# Designing a minibinder against a trimeric LpxA-like protein

The target is a trimeric LpxA-like protein, possibly just one domain of it. The binding site centers on its β-strands and takes in neighboring loops and a short helical stretch.

Target sequence: MTCEEYLSNMKPGYIVDGGSEEHLVMHELSQRALKITMELNNKYHTKEEIIQLMSELTGQKIDESFGMFPPFYTDCGRNIHIGKNVFINAGCKFQDQGGIYIEDGVLIGHNAVLATINHMEDPEKRAGMIFQPIHIEKKCGLEQM

The binder has 63 residues and faces the site with three strands and a helix.

Starting binder: GRIRARPIPYEDEDGIKFLQVILTNEDGNVVVQPHPLPPDIPEEDILSYLTDEDIERIARRYF

Computed backbone of the complex, before any changes:
């Protein structure tokens, strides 16, 4: 299974069973994300460098109006979708496998965790993960954290 | 500690309904987690879909 096939399968309610081929792709994507976020978080970067690193992380063109204060953490990176005029403050953690959609003009305060993963409650399926998307609009009020 | 929960309903373009729950602890730390809603859920039941026990379980995982 390729990374593109995996990402295309991430519909609302998609389930990843323990020991599956998807787990290997999830690990590959998480290691890729870790390499980029370690660079993002290990020294001072200009606004332009932050935008370049976030564009690499997400695989999408991040708008020039974007701002962020590192550190930033993610489990995947490839399913983060960022609108225009977005700011993300220090310490945020996105578990983005299920899709995180940040609309235009959203401000996110310090240390927010956005978690698209739910674990199955059945003990026989605890290795299984189920994903739902997160949609953040300006009215969600995350800027005052 | 005390946990404040703000449930925010959302419906995507395909009509799939979610309850996005914003949890805040006493230190100001925030978690957002989506939960699917049954497609036939009565509107009056949406904001109370997650119980206090559900909220406490989420808080233990992330706080």
């Amino acid at each position: 299974m390729t990374c593109e096939e995996y990402l295309s399968n991430m519909k609302p309610g998609y389930i990843v069973d323990g020991g599956s081929e998807e787990h290997l792709v999830m690990h590959e994507l998480s290691q890729r994300a870790l390499k980029i976020t370690m660079e993002l978080n290990n020294k001072y970067h200009t606004k332009e460098e932050i935008i370049q690193l976030m564009s690499e992380l997400t695989g999408q063109k991040i708008d020039e109006s974007f701002g962020m204060f590192p550190p930033f953490y993610t489990d995947c990176g490839r399913n983060i979708h960022i609108g225009k005029n977005v700011f993300i403050n220090a310490g945020c953690k996105f578990q983005d496998q299920g899709g995180i959609y940040i609309e235009d003009g959203v401000l996110i305060g310090h240390n927010a965790v956005l978690a698209t993963i739910n674990h199955m409650e059945d003990p026989e399926k605890r290795a299984g993960m189920i994903f739902q998307p997160i949609h953040i609009e300006k009215k969600c009020g995350l800027e005052q954290m | 500690g005390r946990i404040r929960a703000r449930p925010i309903p959302y419906e995507d373009e395909d009509g799939i309904k979610f309850l996005q729950v914003i949890l805040t602890n006493e230190d100001g730390n925030v978690v957002v987690q989506p939960h699917p809603l049954p497609p036939d859920i009565p509107e009056e039941d949406i904001l109370s879909y997650l119980t206090d026990e559900d909220i406490e379980r989420i808080a233990r995982r992330y706080f």

All structures here are computed, so every effect on binding is a prediction rather than a measurement. Edits are always to the binder, and each variant is compared with the parent, meaning the best design so far.

## The third strand and the helix

The predicted affinity for Q33→N is improved. In the binder's third strand, Q33 hydrogen bonds to target N118 and the backbone of target I117. Asparagine keeps both bonds and adds one to the backbone of target A115. Being one carbon shorter, it probably holds its amide at a better distance from the target strand. This variant becomes the parent.

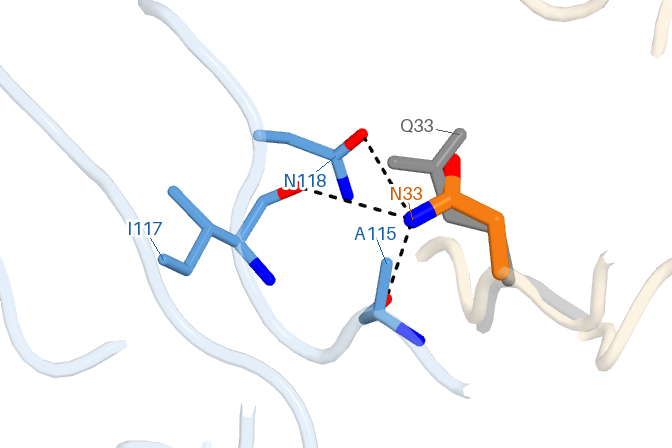
Q33→N beside target A115, I117 and N118, with the old side chain in gray, the new one in orange and target residues in blue. Throughout, dashed lines are the polar contacts of just the one model drawn; only those that persist from model to model count as bonds in the text.

With R57→N in place, modeled binding is about the same as for the parent. R57, on the binder's helix, only grazes target E121 in this parent, and asparagine finds no lasting partner. There seems to be little to lose here despite the complementary charges. The parent keeps arginine.

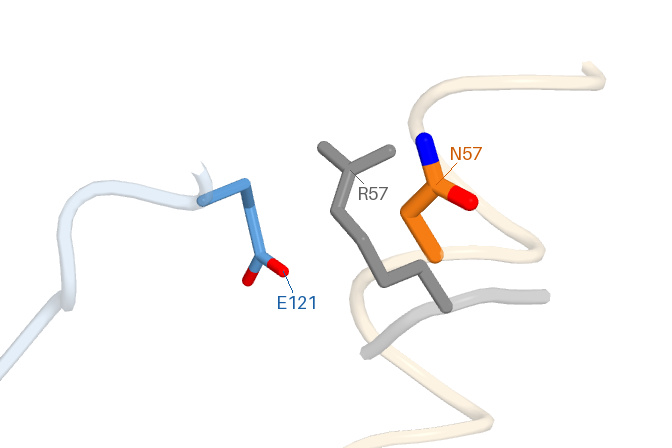
R57→N near target E121.

## Across the binder's sheet

The thing to know about R6→K, I16→V, I22→M and V30→K together is that they leave the predicted interaction much as it is. In the first strand, lysine preserves R6's hydrogen bond to the backbone of target C140. In the second, V16 slips almost off target P12, and M22 keeps target L142 but gives up C140. In the loop, K30 retains the backbone bond to target V113 and rests against target L142 and M145. Small gains and losses may cancel, and none of these edits is kept.

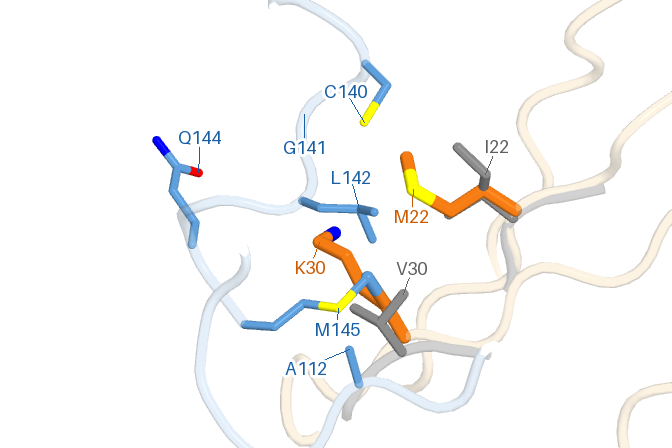
V30→K and I22→M around target C140, L142 and M145.

If we introduce I16→T and P34→S, the model gives tighter binding. T16 loses the isoleucine's contact with target P12. In the third strand, P34 lies against target T116, Q132, P133 and I134. Serine retains only Q132 of these, keeps the backbone bond to target N118, and adds a hydrogen bond to the backbone of target P133. Unlike proline, serine can donate hydrogen bonds, which may outweigh the lost packing, though neither edit is tested alone. Both go into the new parent.

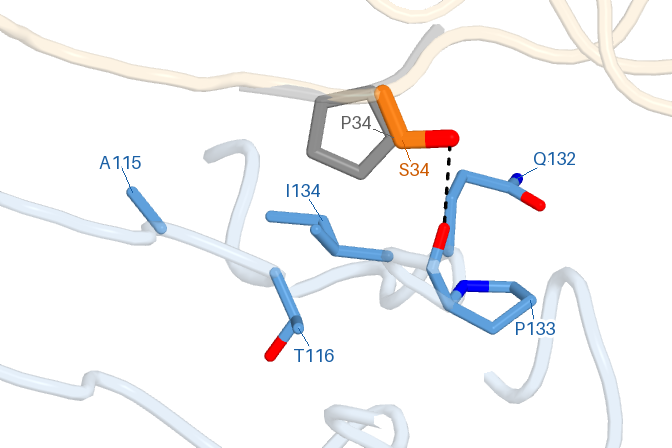
P34→S among target T116, Q132, P133 and I134.

## Positions 32 and 34 of the third strand

When R6→N, V32→I, S34→A and Y62→F are applied, binding is expected to weaken. N6 no longer holds the backbone of target C140, and A34, lacking a hydroxyl, loses both the bond to target P133 and the contact with Q132. I32 extends valine's hydrophobic contacts to target I136, F62 stays on target A115, and binder R61 gains bonds to target I117 and N118. The losses at 6 and 34 are plausible causes, but they cannot be separated. The parent stands.

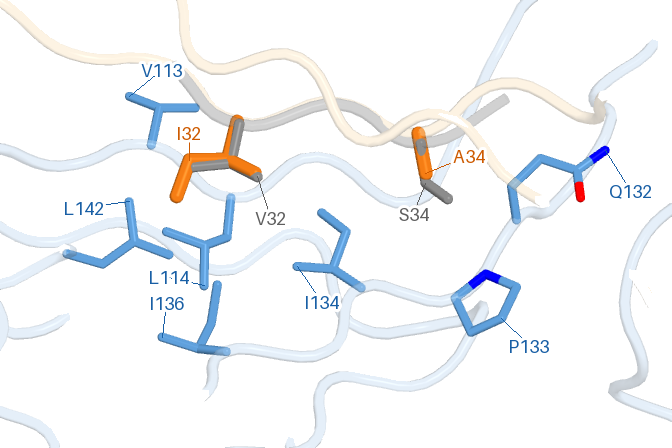
V32→I and S34→A near target L114, P133, I134 and I136.

As a result of S34→Q and R61→Q, a great deal of predicted affinity is lost. Q34 still bonds to target P133 and reaches on to H135, but drops the backbone bond to target N118. Around it, binder Y10 loses its hydrogen bond to target H135, Q20 its packing on that histidine, and V32 its contact with target I134. On the helix, Q61 gives up arginine's bond to target H119 and nearly all the contact. The longer residue at 34 may win its new bonds at its neighbors' expense. Neither edit is kept.

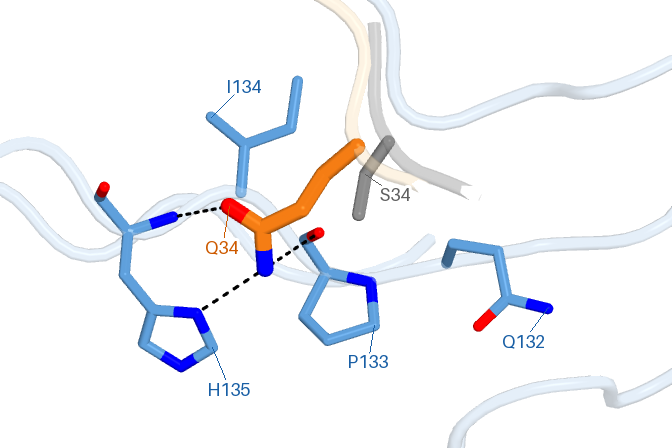
S34→Q alongside target Q132, P133, I134 and H135.

The predicted affinity for D12→L with V32→E is badly compromised. L12, in the first strand, settles onto target P12, which aspartate hardly reaches. E32 keeps its backbone bonds to target V113 and A115, but of valine's hydrophobic partners, target L114, I134 and L142, only I134 remains. Binder F18 and I22 also lose contacts with target P12 and C140, respectively. Burying a carboxylate among nonpolar side chains is costly and is the likelier problem. The parent is unchanged.

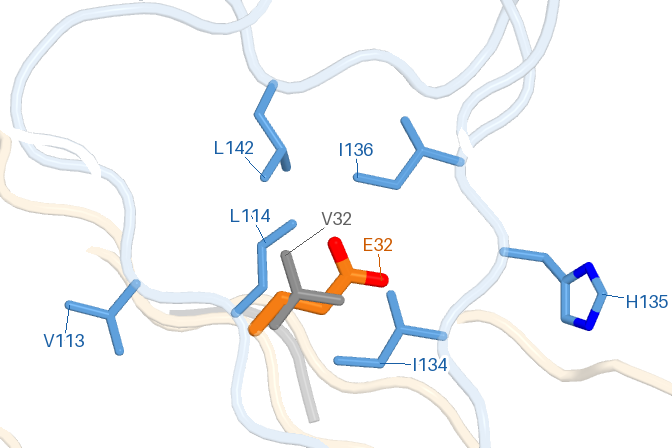
V32→E facing target L114, I134, I136 and L142.

## The rim of the interface

With F18→L, N29→P, P36→K and Y62→F in place, predicted binding is stronger than for the parent. In the second strand, L18 keeps only target P133 from phenylalanine's contacts with P12, Q132 and P133. K36, in the third, merely brushes target P12, G13 and Q132, whereas proline sits on Q132. In the loop, P29 meets target V113 where asparagine has no stable contact, and F62 on the helix now covers target V113 as well as A115.

Elsewhere, binder Y10, T16 and R57 pick up packing on target E137, P12 and E121, respectively, while R61 leaves target H119. Better nonpolar cover of V113 could contribute, but the gain belongs to the set. All four edits are carried forward.

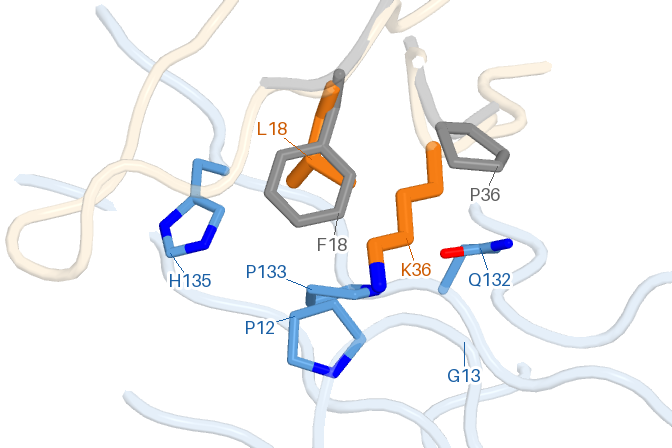
F18→L and P36→K near target P12, G13, Q132 and P133.

The thing to know about R57→H is that it makes little difference to the modeled interaction. In this parent, R57 forms a salt bridge with target E121 and lies against it. Histidine keeps the packing and substitutes a hydrogen bond. Together with the asparagine variant, this suggests a tolerant position. R57 stays.

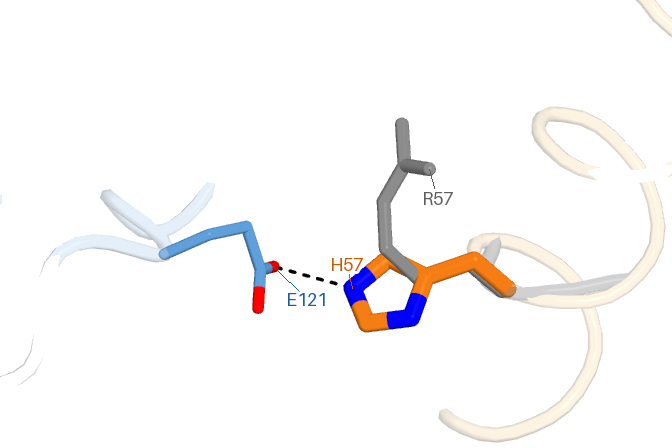
R57→H next to target E121.

If we introduce P29→S, the prediction is steady binding. Serine loses proline's contact with target V113, and binder V32 loses the contact it has in this parent with target I136. Neither seems essential, which argues against the proline being the main source of the earlier gain. The parent retains P29.

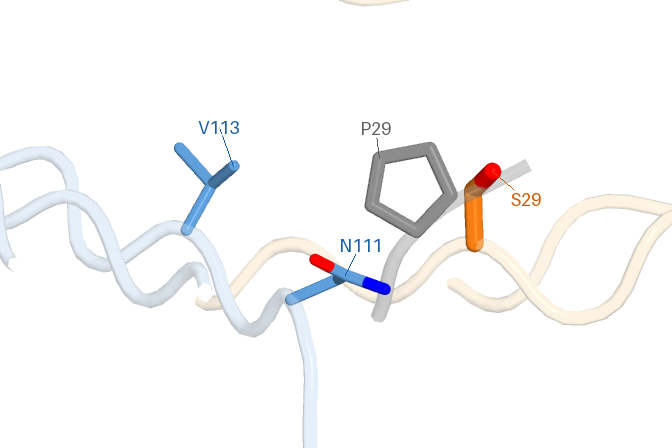
P29→S near target N111 and V113.

## The loop and the strand pairing

When L18→F, P29→F, S34→P and H35→K are applied, the predicted interaction weakens sharply. F18 regains target P12 and Q132, and F29 spreads over target G109, A112, L142 and M145. However, the backbone pairing shifts: target V113 now bonds to binder residues 29 and 31 instead of 30. P34 loses serine's bonds to target N118 and P133, while position 35 remains marginal.

Since F18 and P34 both fit in the starting binder, the bulky F29 may be what displaces the strand, although no variant isolates it. The set is discarded.

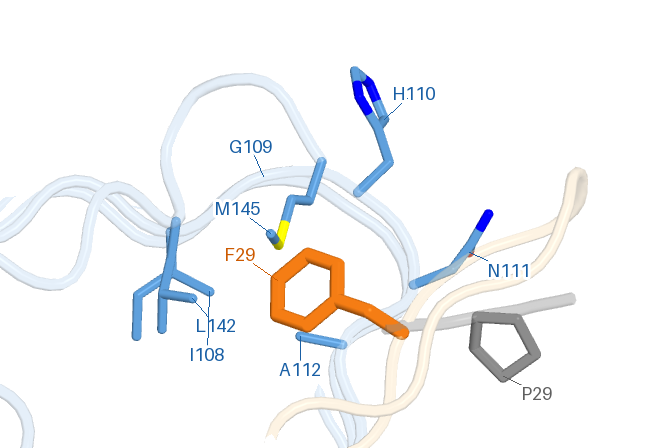
P29→F among target G109, A112, L142 and M145.

As a result of Y10→F, V30→A, V31→A and N33→Q, computed affinity falls. F10 still lies on target H135 and E137 but has no hydroxyl to bond with the histidine. A30 keeps its backbone bond but loses target M145, and A31 scarcely reaches target V113. Q33 holds target N118 without the bond to A115, consistent with the earlier preference for asparagine. Each edit removes something, so the cost may well be shared. The parent stays.

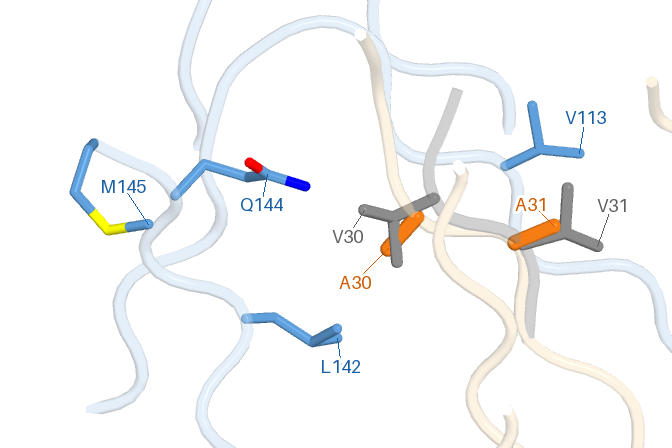
V30→A and V31→A near target V113, L142 and M145.

## Contacts along all three strands

The predicted affinity for R6→N, Y10→S, L18→E and V31→L is severely compromised. The model cannot place this variant reliably, so only the parent's contacts offer clues. The edits replace the residues that bond to target C140 and H135, put a charge where leucine meets target P133, and enlarge the side chain on target V113. Shortening both first-strand hydrogen bond donors may leave that strand poorly anchored. Nothing is carried forward.

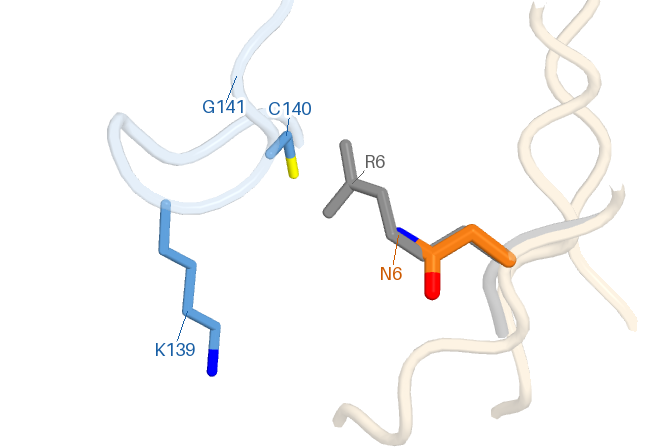
R6→N near target K139, C140 and G141, with the variant laid onto the parent's pose.

With P9→E, L18→F, V31→F and F62→G in place, binding is predicted to be far weaker than for the parent. Again, no dependable pose emerges. In the parent, P9 only skims target K139 and L18 rests on target P133, while V31 and F62 both cover target V113. A large ring at 31 could crowd that spot, and glycine at 62 removes a side chain and tends to destabilize helices. The parent is retained.

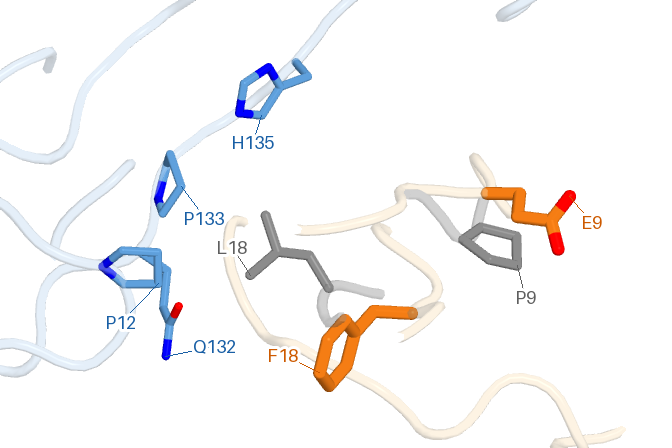
L18→F and P9→E, shown with target P12, Q132, P133 and H135.

The thing to know about D12→V, T16→W, S34→M and F62→L is that they greatly weaken the predicted interaction. The binder's position is too uncertain to read new contacts. In the parent, D12 and T16 lie by target P12, S34 bonds to target P133, and F62 covers target V113 and A115. Methionine lacks serine's hydroxyl and, like tryptophan at 16, needs much more room, which may explain the result. These edits are dropped.

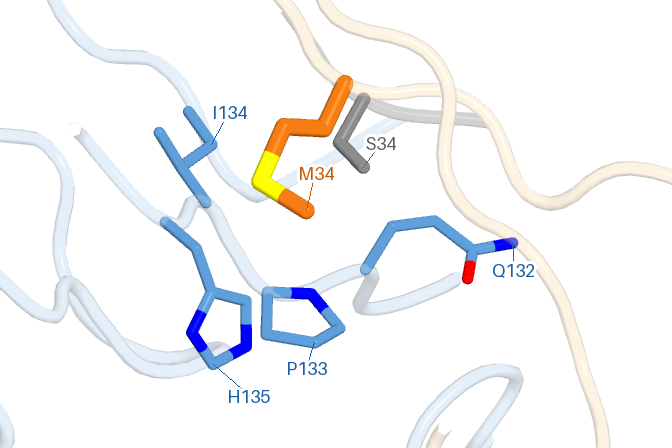
S34→M near target Q132, P133, I134 and H135, superimposed on the parent's pose.

If we introduce T16→W, V32→M, N33→F and S34→W, the model points to much looser binding. It offers no trustworthy complex. Besides enlarging the residue on target P12, the edits put bulk at three consecutive positions that fit closely against the target's strands, and remove the polar side chains at 33 and 34. Crowding and lost hydrogen bonds are both reasonable guesses. The parent stands.

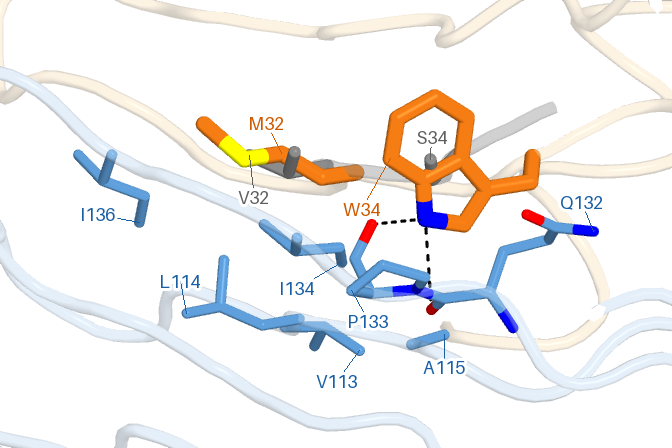
V32→M and S34→W near target L114, A115, P133 and I134.

When I22→V is applied, predicted binding persists essentially unchanged. I22, in the second strand, sits against target C140 and L142, and the shorter valine only just reaches them. As with methionine earlier, some of this packing appears dispensable. I22 stays.

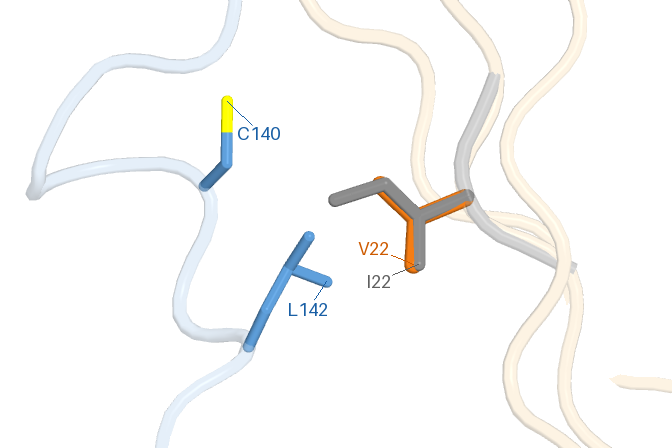
I22→V beside target C140 and L142.

## The whole interface

The best design carries I16→T, F18→L, N29→P, Q33→N, P34→S, P36→K and Y62→F. It has a confidently modeled interface and is predicted to bind far better than the starting binder.

Final binder: GRIRARPIPYEDEDGTKLLQVILTNEDGPVVVNSHKLPPDIPEEDILSYLTDEDIERIARRFF

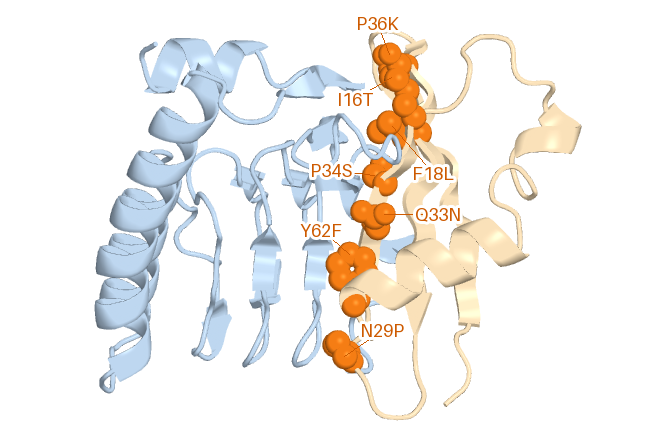
The final complex, with the target in pale blue, the binder in pale orange and side chains that differ from the start as orange spheres.

The predictions favor a binder that pairs its backbone with target V113 and A115 through positions 30 and 32. Position 32 suits a compact hydrophobic side chain facing target L114, I134, I136 and L142. Short polar residues follow: asparagine at 33, the only gain traced to a single edit, and serine at 34 for the backbone of target P133.

Around that core, the favored designs have valine at 31 and an aromatic at 62 over target V113, tyrosine at 10 and glutamine at 20 on target H135, and a long basic residue at 6 reaching target C140. Positions 22 and 57 tolerate the substitutions tried, and 29 accepts serine as well as proline. Although the evidence comes from combined edits, the predictions argue against a charge at 32, bulky residues at 29, 31, 33 or 34, and stripping away the hydrogen bond donors at 6 and 10.